# Designing a minibinder for an ArnR1-like winged helix domain

The target is an ArnR1-like winged helix-turn-helix domain from a Thermoprotei archaeon.

Target sequence: MRRGRRSKLEIYASILEAIKRERKCRVTRILLYANLSYDRLIKYLTDLEKAGLIEKEKHNRGVYYRVTAKGDEFLKEYQRIVKFIESFGLRL

Its site is a largely helical surface, with aliphatic and aromatic side chains bordered by charged ones. A 76-residue minibinder meets it with helices 1 and 3.

Starting design: SEEEAFERILRIFARLGLKAERVENAEEALDQKLEEIREWVREFIENPERAEALILVLDLLKEALEELIEERKKRQ

Computed backbone of the complex, before any changes:
């Protein structure tokens, strides 16, 4: 499943993209896009927060996630690097 | 130029991933190349958030390549 399908790199990027597409992105919304179990998603969100790529924002109606400036740079560099690497026939 | 140097390093990194089952000590070679790239990033990228983000992408890229190498070793 994880072995030949998606790297941690791809999963981080997917989660960041999901969060950026939503104004008020809660974990249930991310779960719809990420193709992960709930427990695995929570682990990745914790890792992303520790890496400084996302932040929790507490509001009256719950906790939402947003992508930080570092998270934006991560996604930009990821996209540039993946396009370059794929031009050599390497699939990540 | 800065961009040319970066692309050259990435090309080496990618080729190691493509040929890993045929290259002895491929993981050690990836480690060495990643350290060269980290030094380059610190020298040439002044924005600290961009530099940190890029280093993290490269660290995770290394992990992805190591997983690909392991996967290819299991194929016939």
């Amino acid at each position: 499943m994880r072995r030949g399908r998606r790297s941690k790199l791809e999963i981080y990027a997917s989660i960041l993209e999901a969060i950026k597409r939503e104004r008020k992105c809660r974990v249930t919304r991310i779960l719809l896009y990420a193709n992960l179990s709930y427990d695995r998603l929570i682990k990745y969100l914790t890792d992303l927060e520790k890496a400084g790529l996302i932040e929790k924002e507490k509001h009256n109606r719950g906790v939402y996630y947003r992508v930080t400036a570092k998270g934006d740079e991560f996604l930009k560099e990821y996209q540039r690097i993946v396009k370059f690497i794929e031009s050599f026939g390497l699939r990540l | 130029s800065e961009e040319e140097a970066f692309e050259r390093i990435l090309r080496i990194f990618a080729r190691l991933g493509l040929k890993a089952e045929r290259v002895e000590n491929a993981e050690e070679a990836l480690d060495q190349k990643l350290e060269e790239i980290r030094e380059w990033v610190r020298e040439f990228i002044e924005n600290p958030e961009r530099a940190e983000a890029l280093i993290l992408v490269l660290d995770l890229l290394k992990e992805a390549l190591e997983e690909l190498i392991e996967e290819r070793k299991k194929r016939q």

All structures and outcomes here are model predictions, and none comes from an experiment. Each round alters the working design, the best so far. Replaced residues belong to the binder, and the partners they touch belong to the target.

## Round 1: Val57→Ile/Leu68→Lys

Val57 rests against Phe74, Glu77, Tyr78 and Ile81, while Leu68 grazes Leu90 and Arg91. The variant ranks worse and is dropped. Lys68 hydrogen-bonds to the Arg91 backbone and touches Leu92, but Ile57 loses Tyr78, and the binder's Glu7 and Arg11 leave Phe84. These losses may outweigh the new bond.

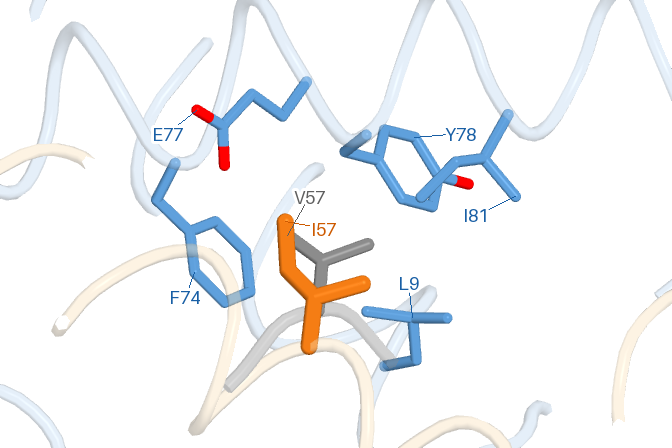
Val57→Ile near target Phe74, Tyr78 and Ile81, with the old side chain gray, the new one orange and target residues blue. Dashes in these pictures mark polar contacts in a single prediction; a bond that most other predictions lack is treated as absent in the text.

## Round 2: Glu7→Gln/Glu63→Arg/Glu67→Lys

Glu7 lies against Phe84, Glu63 forms a salt bridge with Lys8, and Glu67 brushes Ser7. This design ranks far worse, with no reliable placement on the target. Bringing positive charges toward Lys8 and its neighboring arginines plausibly causes repulsion.

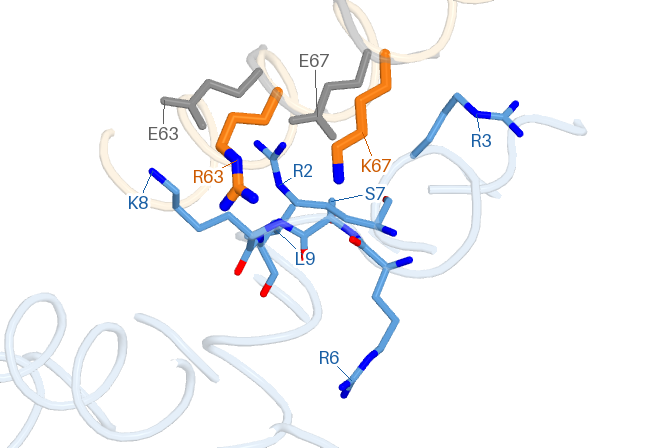
Glu63→Arg/Glu67→Lys, laid onto the earlier pose, near target Arg6, Ser7 and Lys8.

## Round 3: Ala14→Leu/Glu63→Asp/Glu67→Gln

Ala14 touches Phe88, while the two glutamates meet Lys8 and, lightly, Ser7. A much weaker binder is expected. The pose shifts: Leu14 meets Phe84, Gln67 grazes Arg5, and Asp63 has no steady partner. Aspartate may be too short to reach Lys8, or leucine too bulky for the original fit.

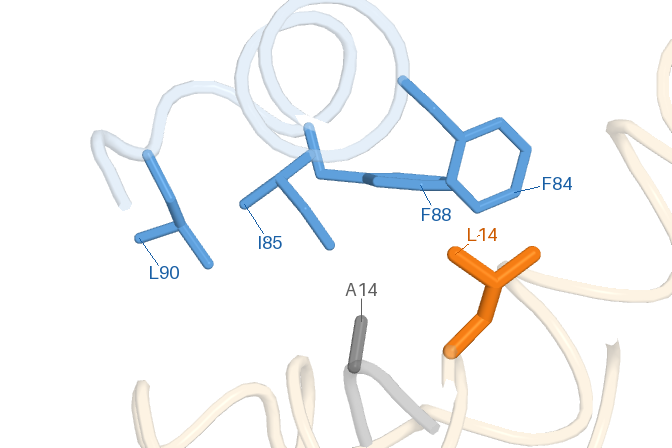
Ala14→Leu beside target Phe84, Ile85 and Phe88.

## Round 4: Ala53→Arg/Leu58→Asn/Glu71→Gln

The binder's Ala53 sits against Glu73 and Phe74, Leu58 contacts Ile81, and Glu71 skims Arg3 and Gly4. The result ranks far worse and has no dependable pose. Arginine may crowd a tight spot, while asparagine gives up a hydrophobic contact.

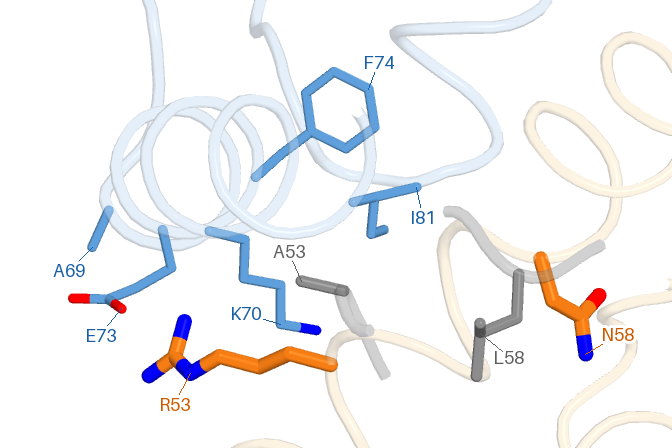
Ala53→Arg/Leu58→Asn near target Glu73, Phe74 and Ile81.

## Round 5: Val57→Ile/Ala64→Ile

Val57 occupies the patch around Phe74 and Tyr78, and Ala64 lightly touches Ser7 and Leu92. The pair is expected to bind far more weakly. Ile64 contacts Ser7 and Leu9, but Ile57 misses Tyr78, and the binder's Arg11 and Leu18 lose Phe88. Extra bulk at 64 may wedge the partners apart.

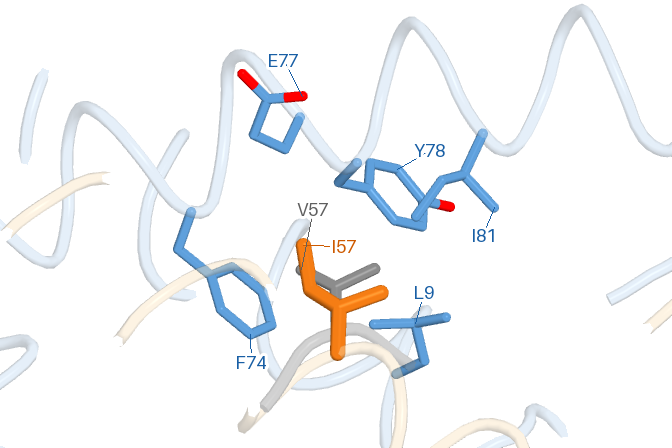
Val57→Ile among target Leu9, Phe74, Tyr78 and Ile81.

## Round 6: Glu3→Gln/Ala64→Ile

Glu3 has no steady partner, and Ala64 just reaches Ser7 and Leu92. The ranking is far worse, and the pose is uncertain. Ile64 is shared with the previous round, strengthening the suspicion that space there is limited.

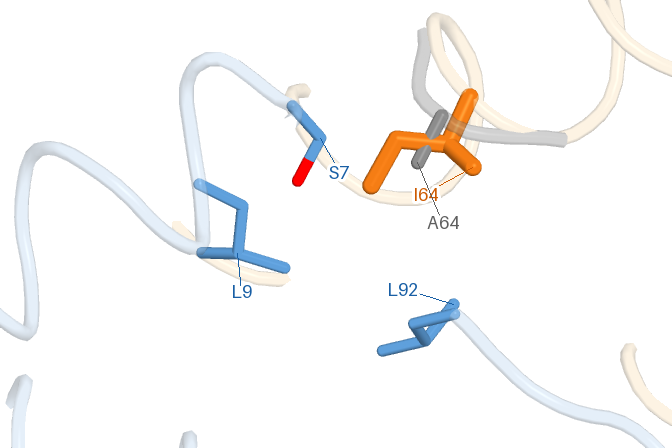
Ala64→Ile near target Ser7, Leu9 and Leu92.

## Round 7: Leu18→Met/Glu63→Lys

Leu18 lies against Phe88 and Leu90, and Glu63 pairs with Lys8. Predicted binding is much weaker. Met18 keeps both partners, whereas Lys63 finds none, so the lost salt bridge is the likelier cause.

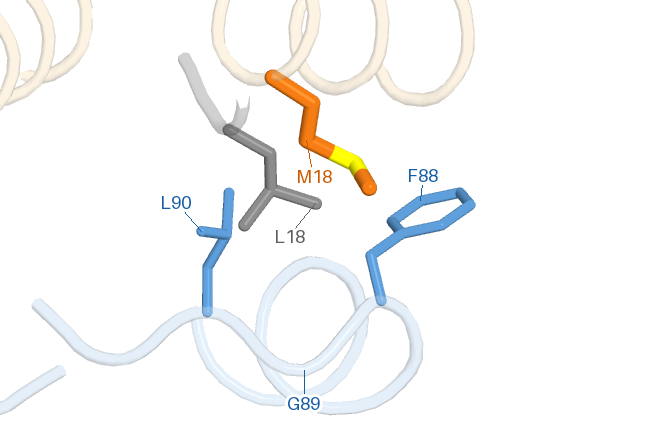
Leu18→Met beside target Phe88 and Leu90.

## Round 8: Leu18→Ile/Leu54→Met

Leu18 contacts Phe88 and Leu90, and Leu54 leans on Glu77. This variant ranks far worse and cannot be placed with confidence. Both replacements stay hydrophobic, and the contacts offer no explanation.

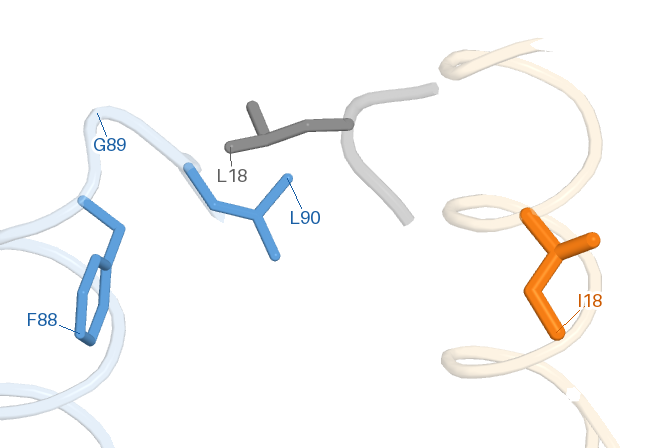
Leu18→Ile, laid onto the earlier pose, near target Phe88 and Leu90.

## Round 9: Arg11→Lys/Val57→Ile/Leu65→Phe

Arg11 lies across Phe84 and Phe88, Val57 meets Phe74, Glu77, Tyr78 and Ile81, and Leu65 touches Leu90. The combination ranks better and becomes the working design.

Lys11 keeps both aromatic partners, Ile57 trades Ile81 for Leu9 while retaining Tyr78, and Phe65 meets Leu92. The larger hydrophobic side chains may fill the site more fully. Ile57 also appeared in two lower-ranked variants, so any benefit seems to depend on accompanying replacements.

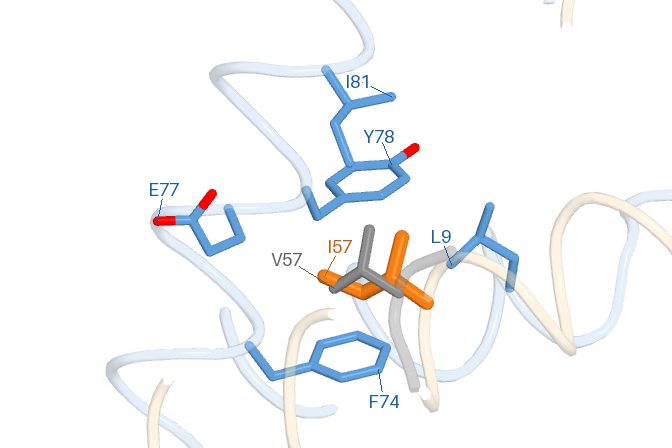
Val57→Ile with target Leu9, Phe74, Glu77 and Tyr78.

## Round 10: Ile57→Tyr/Leu61→Val/Glu71→Ser

Ile57 contacts Leu9, Phe74, Glu77 and Tyr78, Leu61 touches Leu9 and Leu92, and Glu71 has no steady partner. A far weaker binder is predicted, without a trustworthy pose. Tyrosine may overfill the center of the site while valine leaves a gap nearby.

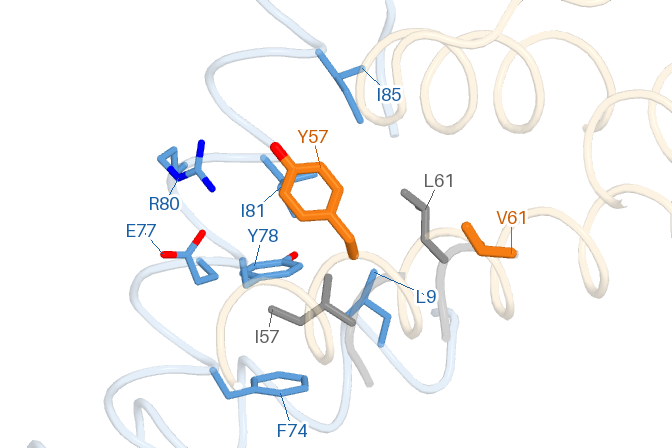
Ile57→Tyr/Leu61→Val, laid onto the earlier pose, near target Leu9, Phe74 and Tyr78.

## Round 11: Glu7→Met/Leu10→Val/Leu56→Met

Glu7 touches Phe84, Leu10 contacts Ile81 and Phe84, and Leu56 meets the target's Leu53 and Phe74. These replacements rank worse. Both methionines keep the old partners, but the shorter Val10 hardly reaches its own, suggesting looser packing along helix 1.

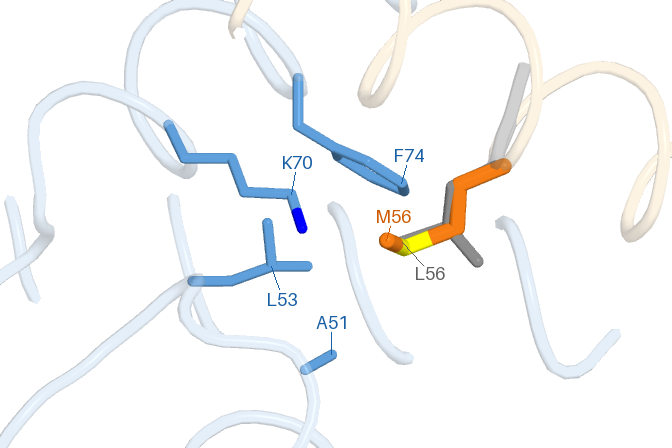
Leu56→Met beside target Leu53 and Phe74.

## Round 12: Leu56→Gln/Leu60→Phe/Arg75→Gly

Leu56 rests on Leu53 and Phe74, Leu60 contacts Lys8, Leu9, Tyr12 and Phe74, and Arg75 grazes Met1 and Arg2. The design is expected to be a much weaker binder.

Gln56 adds Ala51, Phe60 exchanges Lys8 for Leu48 and Leu53, and Gly75 has no steady contact. The binder's Glu52 loses its salt bridge with Lys70, though its Glu67 gains one with Lys8. A polar amide and a bulky ring may fit this hydrophobic patch poorly despite reaching more residues.

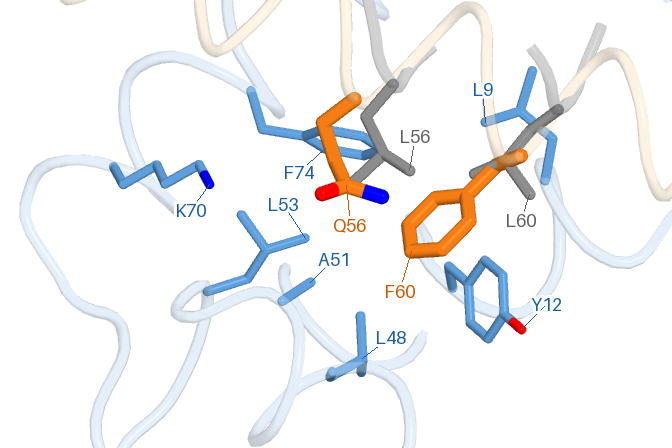
Leu56→Gln/Leu60→Phe near target Tyr12, Leu48, Leu53 and Phe74.

## Round 13: Phe6→Trp/Ala14→Tyr

In the working design, Phe6 has no steady partner and Ala14 touches Ile85. The variant ranks far worse. Trp6 brushes Glu77 and Arg80, Tyr14 meets Phe88 and Leu90, and the binder's Arg15, Leu18 and Phe65 lose contacts with the target's tail. As with leucine earlier, a large residue at 14 may displace its neighbors.

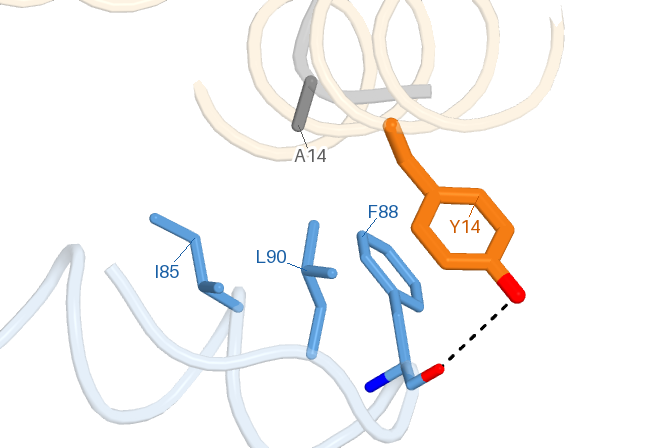
Ala14→Tyr near target Ile85, Phe88 and Leu90.

## Round 14: Arg50→Glu/Ala53→Val/Ile57→Asn

Arg50 touches Glu73 and forms a salt bridge with Glu77, though it lies near the like-charged Arg80. Ala53 and Ile57 both contact Phe74. Expected binding is far weaker, and no convincing pose emerges. Plausible causes include Glu50 facing two acids, crowding by Val53, and polar Asn57 in a hydrophobic pocket.

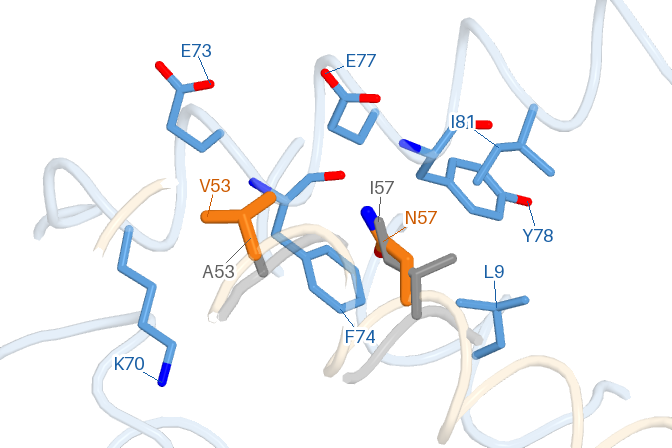
Ala53→Val/Ile57→Asn, laid onto the earlier pose, near target Glu73, Phe74 and Tyr78.

## Round 15: Glu3→Gln/Leu68→Lys

Glu3 has no steady partner, and Leu68 now lies against Arg3. The pair is expected to give a stronger binder and is carried forward. Neither new residue holds a steady contact. The binder's Ala14 gains Phe88, while its Arg15 and Leu18 lose Leu90 and Arg91, respectively. The contacts do not explain the gain, and each replacement previously appeared in a lower-ranked combination.

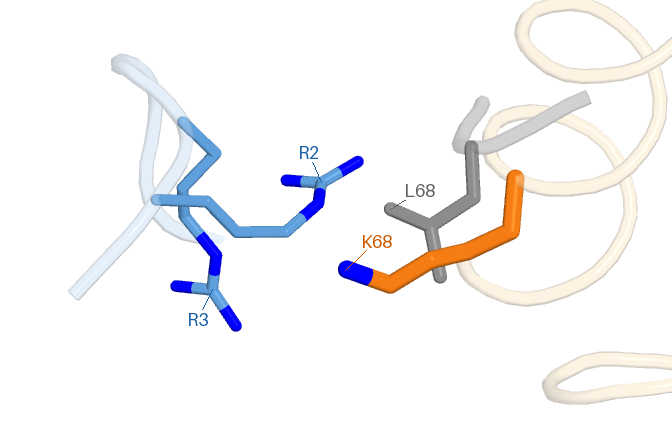
Leu68→Lys near target Arg2 and Arg3.

## Round 16: Leu54→Ile/Leu56→Ile

Leu54 skims Glu77 and Ile81, and Leu56 contacts the target's Leu53 and Phe74. This version ranks worse. Ile54 settles against Glu77, but Ile56 keeps only Phe74. Isoleucine branches closer to the backbone, which may put the target's Leu53 out of reach.

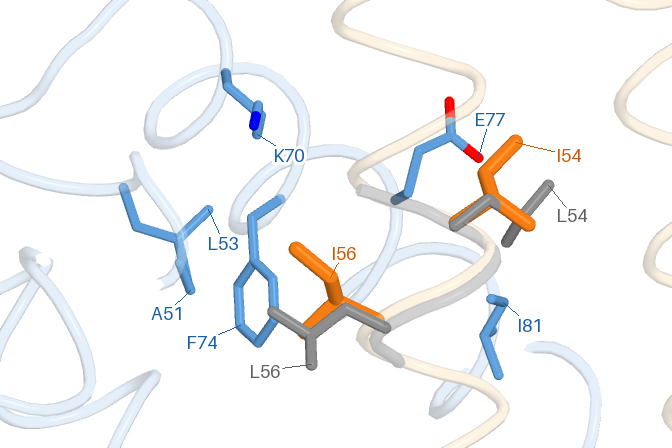
Leu54→Ile/Leu56→Ile near target Leu53, Phe74 and Glu77.

## The final design

The best design comes from round 15 and carries Glu3→Gln/Arg11→Lys/Val57→Ile/Leu65→Phe/Leu68→Lys. It ranks far better than the start, with a confidently predicted interface.

Final sequence: SEQEAFERILKIFARLGLKAERVENAEEALDQKLEEIREWVREFIENPERAEALILILDLLKEAFEEKIEERKKRQ

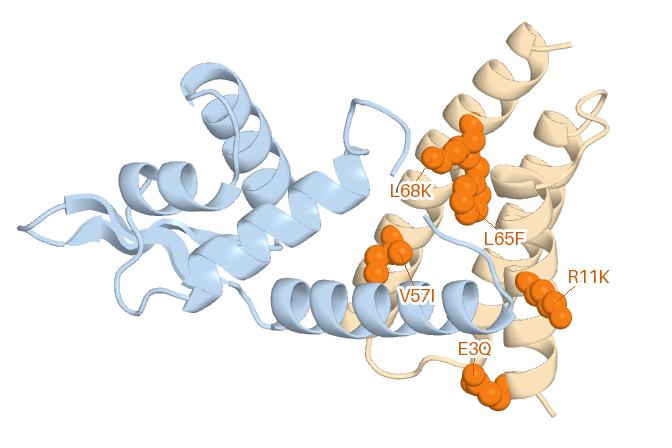
The final complex, with the target pale blue, the binder pale orange and side chains that differ from the start as orange spheres.

## What this target wants

Every round combines replacements, so individual preferences remain inferences. On binder helix 3, the predictions favor aliphatic Leu56, Ile57, Leu60 and Leu61 over the target's Leu9, Tyr12, Leu53, Phe74 and Tyr78, with Phe65 against its Leu92. On helix 1, they favor hydrophobic Leu10 and Leu18 and the long chain of Lys11 along the target's Ile81, Phe84, Phe88 and Leu90.

Complementary charges line the edges: binder Glu63, Glu52, Arg50 and Glu71 pair with target Lys8, Lys70, Glu77 and Arg2, respectively. Every variant that replaces Glu63 ranks far worse, even the one that keeps its charge.

The predictions favor small alanines at binder positions 14, 53 and 64. They disfavor combinations that add bulk there, put polar residues at 56–58 or aromatic rings at 57 or 60, shorten Leu10 or Leu61, or reverse the charge at 50 or 63.